An arginine, the only basic side chain in the binding site, stood on a strand of the target, large ribosomal subunit protein bL21 from the Terrabacteria group. The binder was a 64-residue miniprotein that faced this site with two helices.

Target sequence: MAYAIIETGGKQLRVEPGRFYDVERLPIEPEGTIDLEQVLLVQTDSQVHVGQPYVSGAVVSGTVMEHRRGPKVIVYKMRPKKKTRRKKGHRQELTRIMINEIRLNGESLGG

Starting binder: SEQEMAMMRVALKILLGKAAKYGRMYRRGENPEEAYRMMRTYLRAFLILLDYYEEQKAEMAAQQ

The two are predicted to dock like this:
């Protein structure tokens, strides 16, 4: 079973075909497809490919499922006698994607 | 499987080695902004895979 480590939105995550993942908001409507080319690593049962920083010819394809917002960031709380500053509430904009397939040089490695 | 675990160990070694390479480049002032960015990229990937590896290793140990 193959997996990849990808980079999107300045963050890295490990992905497998057939699983959902929440990533930084993408400008793609639900049911739209995406090819993720910023692939840092692909591993199969017998081989590993590590990029420099990206594996040349590697593509992770996915389908946007929905856009959602993450949990509210915890407001900055101080001890009662030291209430000098408050961080605004913030909820991260996320996109849930289904990972369909991992390909290397056009060949499917899993999916 | 133990083969998958072995391949993860290979991947971890490679990722950490690349992070160390760019760390040395950074300290020597060789393209320092790019070297730092590359070091962070590989180190973050290393940590993600390490967490998964340790989780799998613990699951395998618990089956004994």
């Amino acid at each position: 079973m193959a997996y990849a480590i990808i980079e999107t939105g300045g963050k890295q995550l490990r992905v497998e075909p057939g699983r959902f993942y929440d990533v930084e908001r993408l400008p793609i409507e639900p049911e739209g497809t995406i090819d993720l080319e910023q692939v840092l690593l692909v591993q199969t049962d017998s081989q590993v490919h590590v990029g420099q920083p990206y594996v040349s010819g590697a593509v992770v394809s996915g389908t946007v499922m929905e856009h959602r917002r993450g949990p509210k960031v915890i407001v900055y709380k101080m001890r009662p006698k030291k209430k000098t500053r408050r961080k605004k509430g913030h909820r991260q904009e996320l996109t849930r994607i289904m990972i369909n397939e991992i390909r290397l040089n056009g060949e499917s490695l899993g999916g | 499987s133990e083969q998958e675990m072995a391949m993860m160990r290979v991947a971890l070694k490679i990722l950490l080695g690349k992070a160390a390479k760019y760390g040395r480049m950074y300290r020597r002032g060789e393209n320092p902004e790019e070297a730092y960015r590359m070091m962070r990229t590989y180190l973050r990937a290393f940590l993600i895979l390490l967490d998964y590896y340790e989780e799998q290793k613990a699951e395998m140990a618990a089956q004994q």

All structures and outcomes here were computed, and no binding claim was checked by experiment.

At the start, helix 1 lay along the target's Gln43 to Val50, while helix 2 ran from its Pro53 past Gln12 to that arginine, Arg14. Each mutant was made from, and compared with, the best design so far, called the reference.

I48L+D51E was predicted to improve binding and became the reference. On helix 2, Ile48 had rested against the target's Gln12, and leucine, which branches farther from the backbone, reached its Leu13 too. Position 51 made no lasting contact as either acid. That points toward the leucine, although the mutations were not separated.

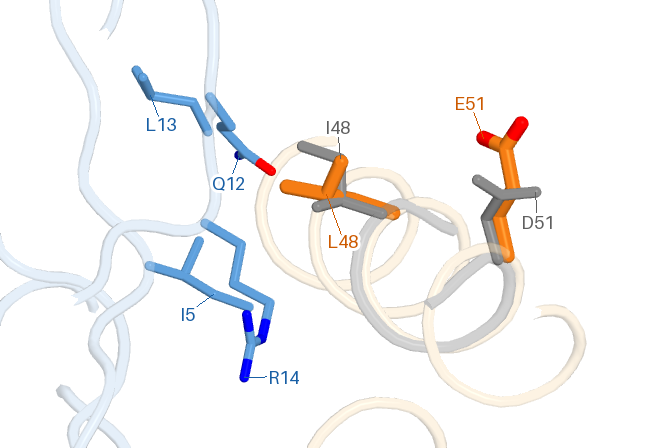
I48L+D51E near the target's Gln12, Leu13 and Arg14, with old side chains gray, new ones orange and target residues blue. Here and below, any dashes link polar atoms that lie close in one sampled model; some don't hold up in repeat predictions, and the text doesn't count them.

With Y52H, predicted affinity was much lower. Tyr52 on helix 2 had lain against the target's Arg14 and hydrogen bonded to it. The shorter histidine may have failed to replace that support in this background, but the mutant had no reliable placement to inspect.

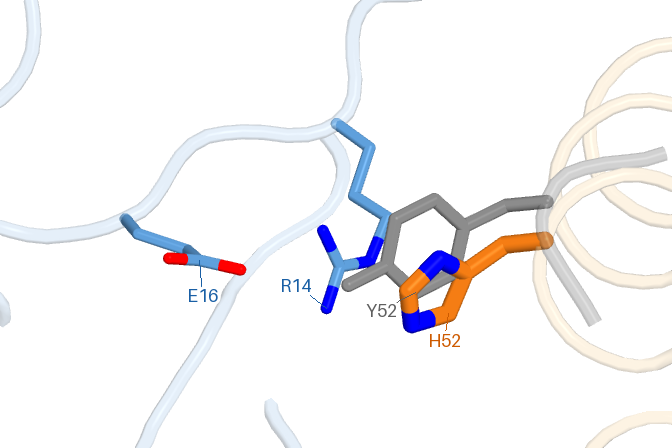
Y52H beside the target's Arg14 and Glu16.

M8I+L49I was expected to hurt badly. Met8 on helix 1 and Leu49 on helix 2 had both touched the target's Tyr3, and the mutant could not be docked with confidence. Beta-branched isoleucine may have fitted poorly at either position.

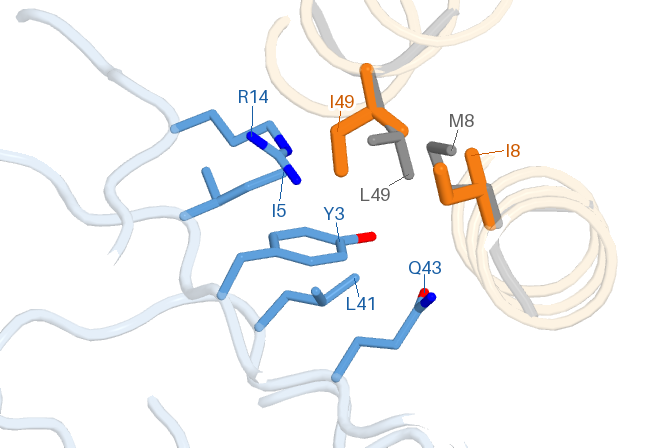
M8I+L49I overlaid on the reference pose, near the target's Tyr3, Ile5 and Gln43.

E4H raised predicted affinity and was carried forward. Glu4, early in helix 1, had only grazed the target's Gln43. Histidine hydrogen bonded to the target's Asp45 and Met1 backbone, leaned on its Tyr3, and made a backbone hydrogen bond with Gln43. A ring able to donate hydrogen bonds plausibly suited the neighborhood of an aspartate better than another acid did.

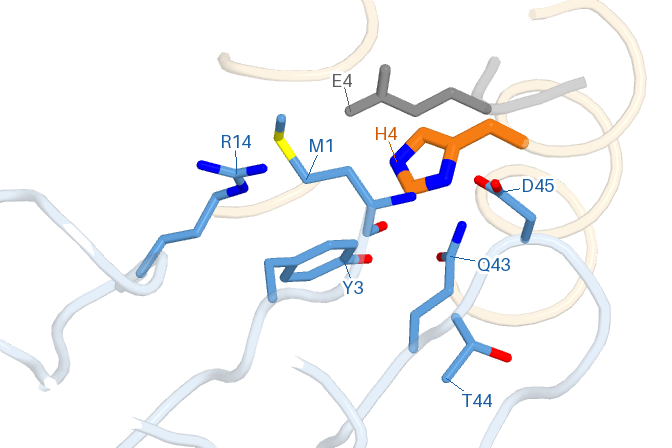
E4H among the target's Met1, Tyr3, Gln43 and Asp45.

H4E+A11V was predicted to impair binding. The histidine's hydrogen bonds vanished, and the restored glutamate sat near the like charge of the target's Asp45. Val11 on helix 1 added the target's Leu41 to alanine's contact with Val48. The reversion seemed the likelier cause, though valine was not tested alone.

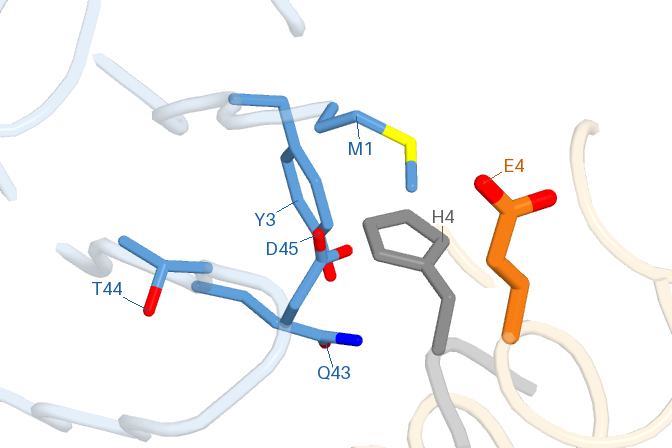
H4E near the target's Met1, Gln43 and Asp45.

Predicted affinity also dropped with M38V. Met38 on helix 2 had reached the target's Pro53 in a loop, whereas valine held no consistent contact. It was probably too short to cover that nonpolar ring.

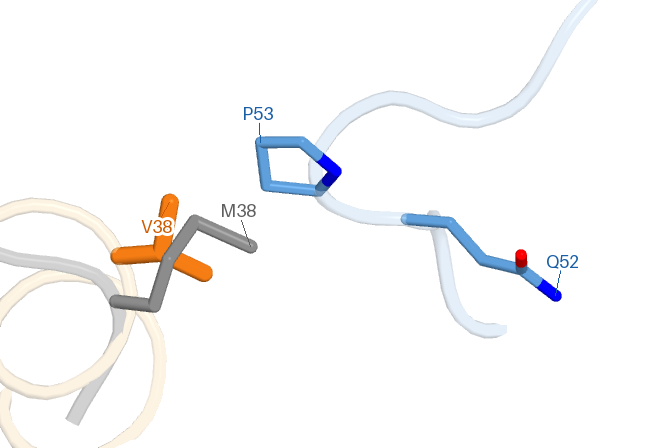
M38V beside the target's Gln52 and Pro53.

A45Q was expected to hurt a great deal. Ala45 on helix 2 had just brushed the target's Ile5, and the glutamine mutant gave no trustworthy pose. I inferred that a longer, polar side chain had little room against this hydrophobic strand residue.

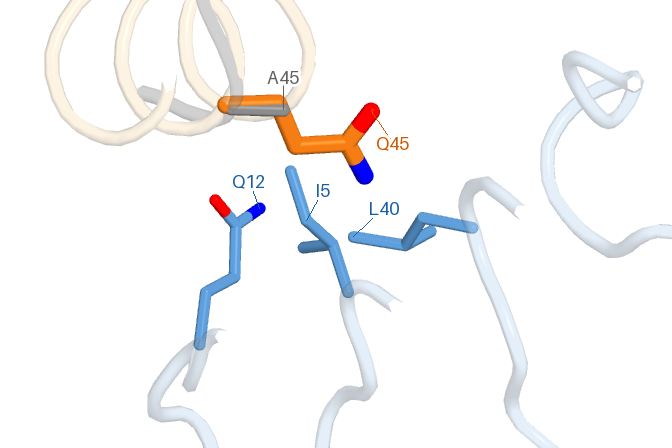
A45Q overlaid on the reference pose, near the target's Ile5, Gln12 and Leu40.

For A11T+L49M, predicted affinity fell sharply. Ala11 had sat against the target's Val48 and Leu49 against its Tyr3, but the mutant's position was uncertain. A hydroxyl facing a nonpolar patch or a longer chain at 49 could each have been responsible.

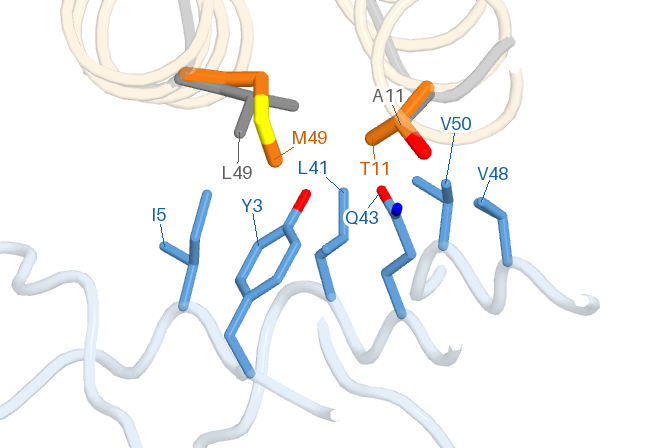
A11T+L49M overlaid on the reference pose, near the target's Tyr3, Leu41 and Val48.

R44H was predicted to impair binding. In this reference, Arg44 on helix 2 hydrogen bonded to the backbone of the target's Gly10, while histidine merely skimmed its Gln12. The shorter side chain apparently could not reach the loop.

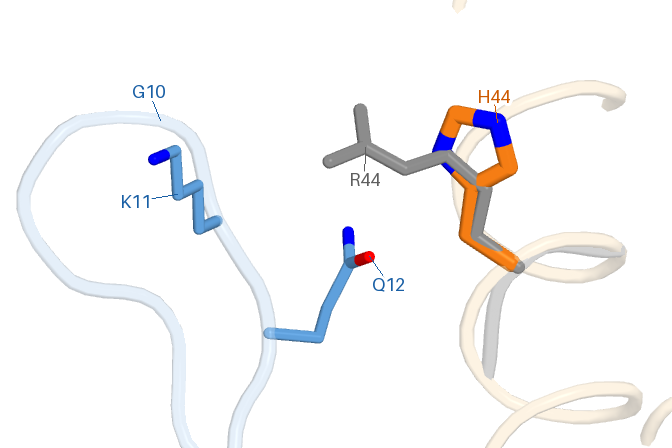
R44H near the target's Gly10, Lys11 and Gln12.

K18T+L49F+Y52V was expected to hurt severely. On helix 1, Thr18 lost lysine's contact with the target's Val50. Phe49 traded the target's Tyr3 for Ile5, Leu41 and Gln43, and Val52 touched its Tyr3 and Arg14 without tyrosine's hydrogen bond. The binder's His4 and Met7 also lost contacts with Gln43, so the bulky phenylalanine may have displaced helix 1, but no mutation was isolated.

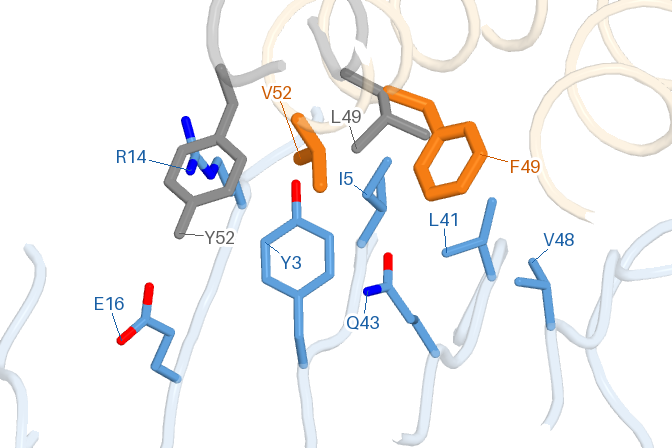
L49F+Y52V among the target's Tyr3, Ile5, Arg14, Leu41 and Gln43.

M7S left predicted affinity much lower. Met7 on helix 1 had stretched across the target's Gln43, Ser46, Gln47 and Val48. Serine kept the Gln43 contact and made hydrogen bonds there and to the Asp45 backbone, but the binder's His4 lost its bonds to both residues. New polar contacts seemingly could not replace methionine's broad coverage.

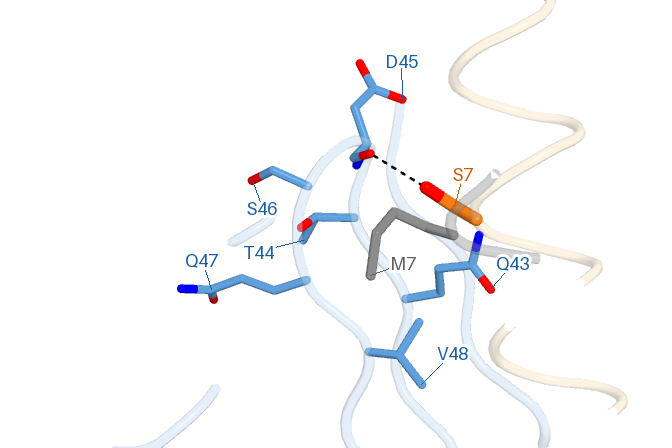
M7S along the target's Gln43 to Val48.

M8S+L49A+Y52H was predicted to improve binding and became the reference. Ser8 gave up methionine's contact with the target's Tyr3 and hydrogen bonded to its Gln43, while Ala49 withdrew to light contact with Tyr3 and Ile5. His52 lay against Tyr3 and Arg14, and the binder's Glu51 and Glu55 both formed salt bridges with that arginine. Its Arg44 lost the bond to the target's Gly10. Since Y52H alone had fared badly, context mattered: perhaps the smaller residues at 8 and 49 let the helices settle differently.

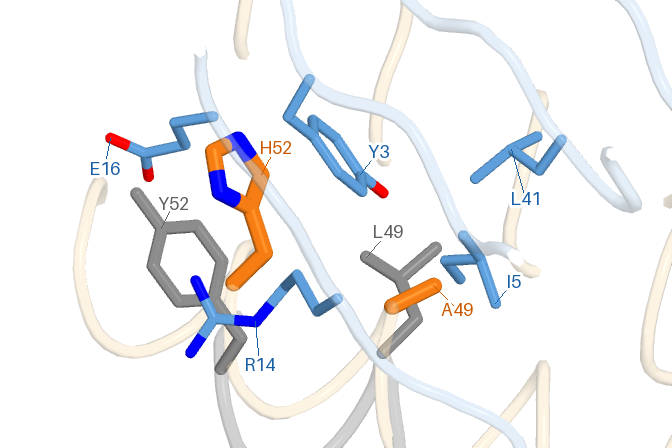
L49A+Y52H near the target's Tyr3, Ile5 and Arg14.

With L15G+A49S, predicted affinity was far lower. Leu15 on helix 1 had covered the target's Val50, but glycine only grazed its Met98, and Ser49 bonded to the backbone of its Gly18. Both partners lay outside the original site, suggesting that the binder had shifted. Glycine removes nonpolar surface and loosens helices, though serine could have shared the blame.

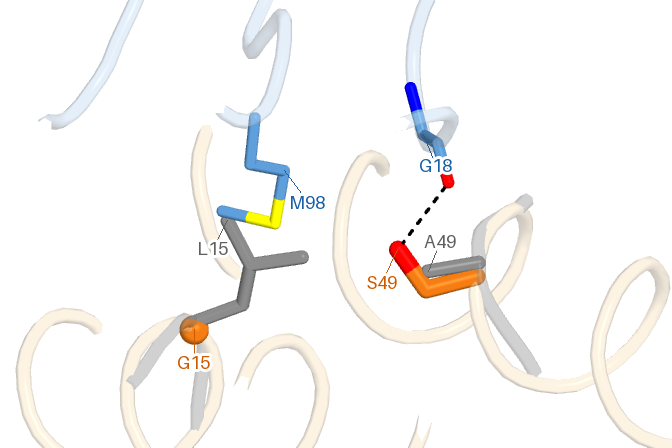
L15G+A49S near the target's Gly18 and Met98, with the old binder overlaid on the new pose.

R44D left predicted affinity about the same and was not kept. Arg44 now simply rested on the target's Gln12, which aspartate hardly touched, and the binder's Thr41 and Ala45 gained backbone hydrogen bonds with that glutamine. With the Gly10 bond already gone, there was presumably less to lose than with R44H.

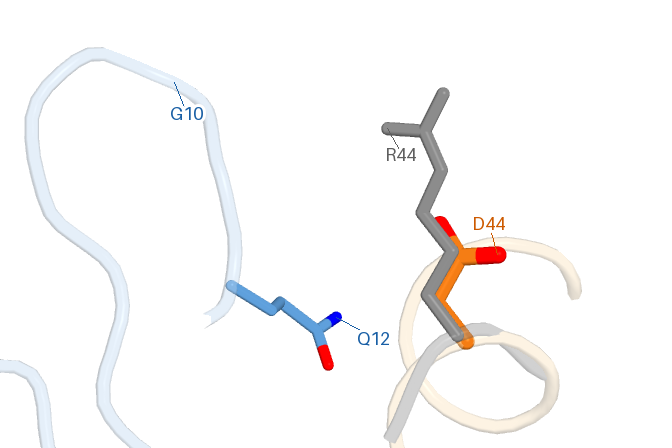
R44D near the target's Gly10 and Gln12.

L48Y was predicted to impair binding greatly. Leu48 had nestled among the target's Ile5, Gln12, Leu13 and Arg14. The tyrosine mutant adopted another pose, with the ring at the target's Met1, Pro17 and Gly111, so it was probably too large for leucine's niche.

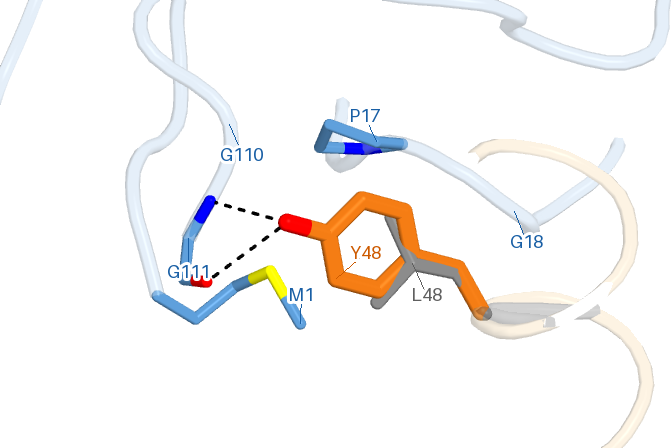
L48Y near the target's Met1, Pro17 and Gly111, with the old binder overlaid on the new pose.

H4E+H52W+Q56K was expected to make little difference, and the reference stayed. Glu4 kept a backbone bond with the target's Gln43 but lost histidine's other hydrogen bonds. Trp52 covered the target's Tyr3 and Arg14 as histidine had, and Lys56 lost glutamine's faint contact with its Met1. The binder's Glu51 salt bridge also disappeared. The contacts did not explain why these losses cost so little.

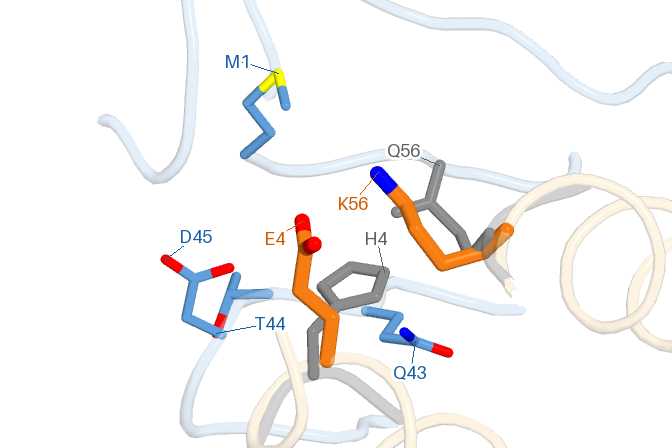
H4E+Q56K near the target's Met1, Gln43 and Asp45.

L48A+E55R was expected to hurt heavily. Of leucine's partners on the target, alanine kept only Ile5. Farther along helix 2, Arg55 replaced a salt bridge to the target's Arg14 with a neighboring positive charge. Lost packing and repulsion were both credible causes.

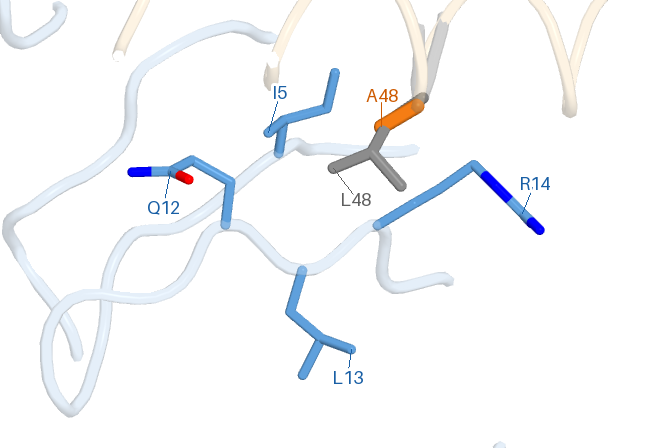
L48A facing the target's Ile5, Gln12, Leu13 and Arg14.

Q56M left predicted affinity essentially unchanged and was not adopted. Gln56, late in helix 2, had scarcely reached the target's Met1, and methionine found no stable partner. The position appeared peripheral.

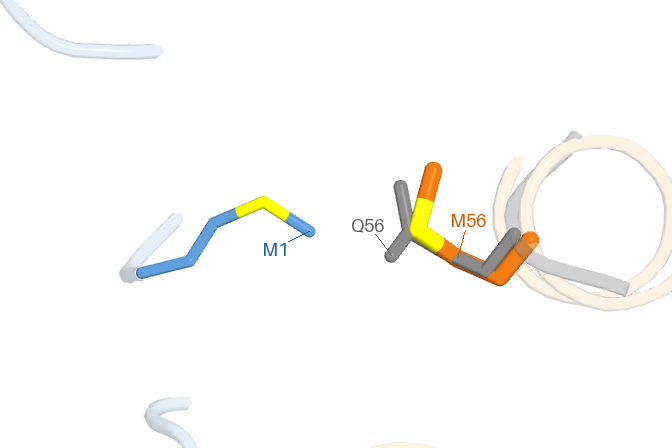
Q56M near the target's Met1.

The best design overall carried E4H+M8S+I48L+L49A+D51E+Y52H. It had a confidently modelled interface and a much higher predicted affinity than the start.

Final binder: SEQHMAMSRVALKILLGKAAKYGRMYRRGENPEEAYRMMRTYLRAFLLALEHYEEQKAEMAAQQ

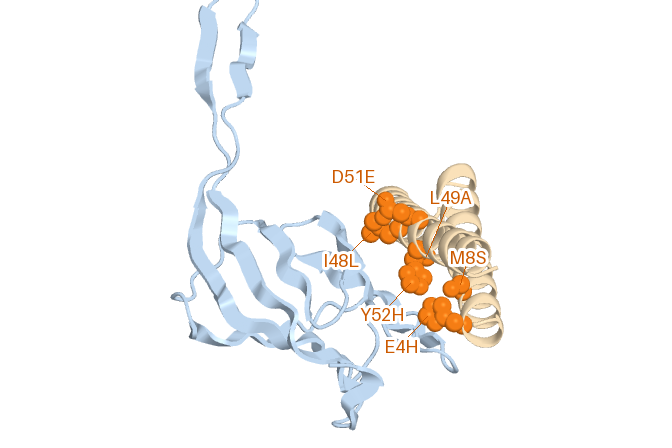
The whole final complex, with the target pale blue, the binder pale orange and side chains that differ from the start as orange spheres.

On helix 2, the predictions favored leucine at 48 against the target's Ile5 and Gln12 to Arg14, alanine at 45 over its Ile5, and a long methionine at 38 reaching its Pro53. The target's Arg14 was best served by glutamates at 51 and 55 with a ring at 52. Histidine there was favored only together with the small Ser8 and Ala49. Position 56 mattered little, and arginine at 44 seemed useful mainly when it reached the target's Gly10.

On helix 1, they favored methionine at 7 across the target's Gln43 to Val48 and histidine at 4 beside its Asp45, although one combination tolerated glutamate. The best design also kept Ala11 against the target's Val48, and Leu15 and Lys18 against its Val50.

The predictions argued against enlarging 45 or 48, shortening 7 or 38, and using histidine alone at 52. On the weaker evidence of combined mutations, they also discouraged bulk at 49, glycine at 15, alanine at 48 and a positive charge facing the target's Arg14.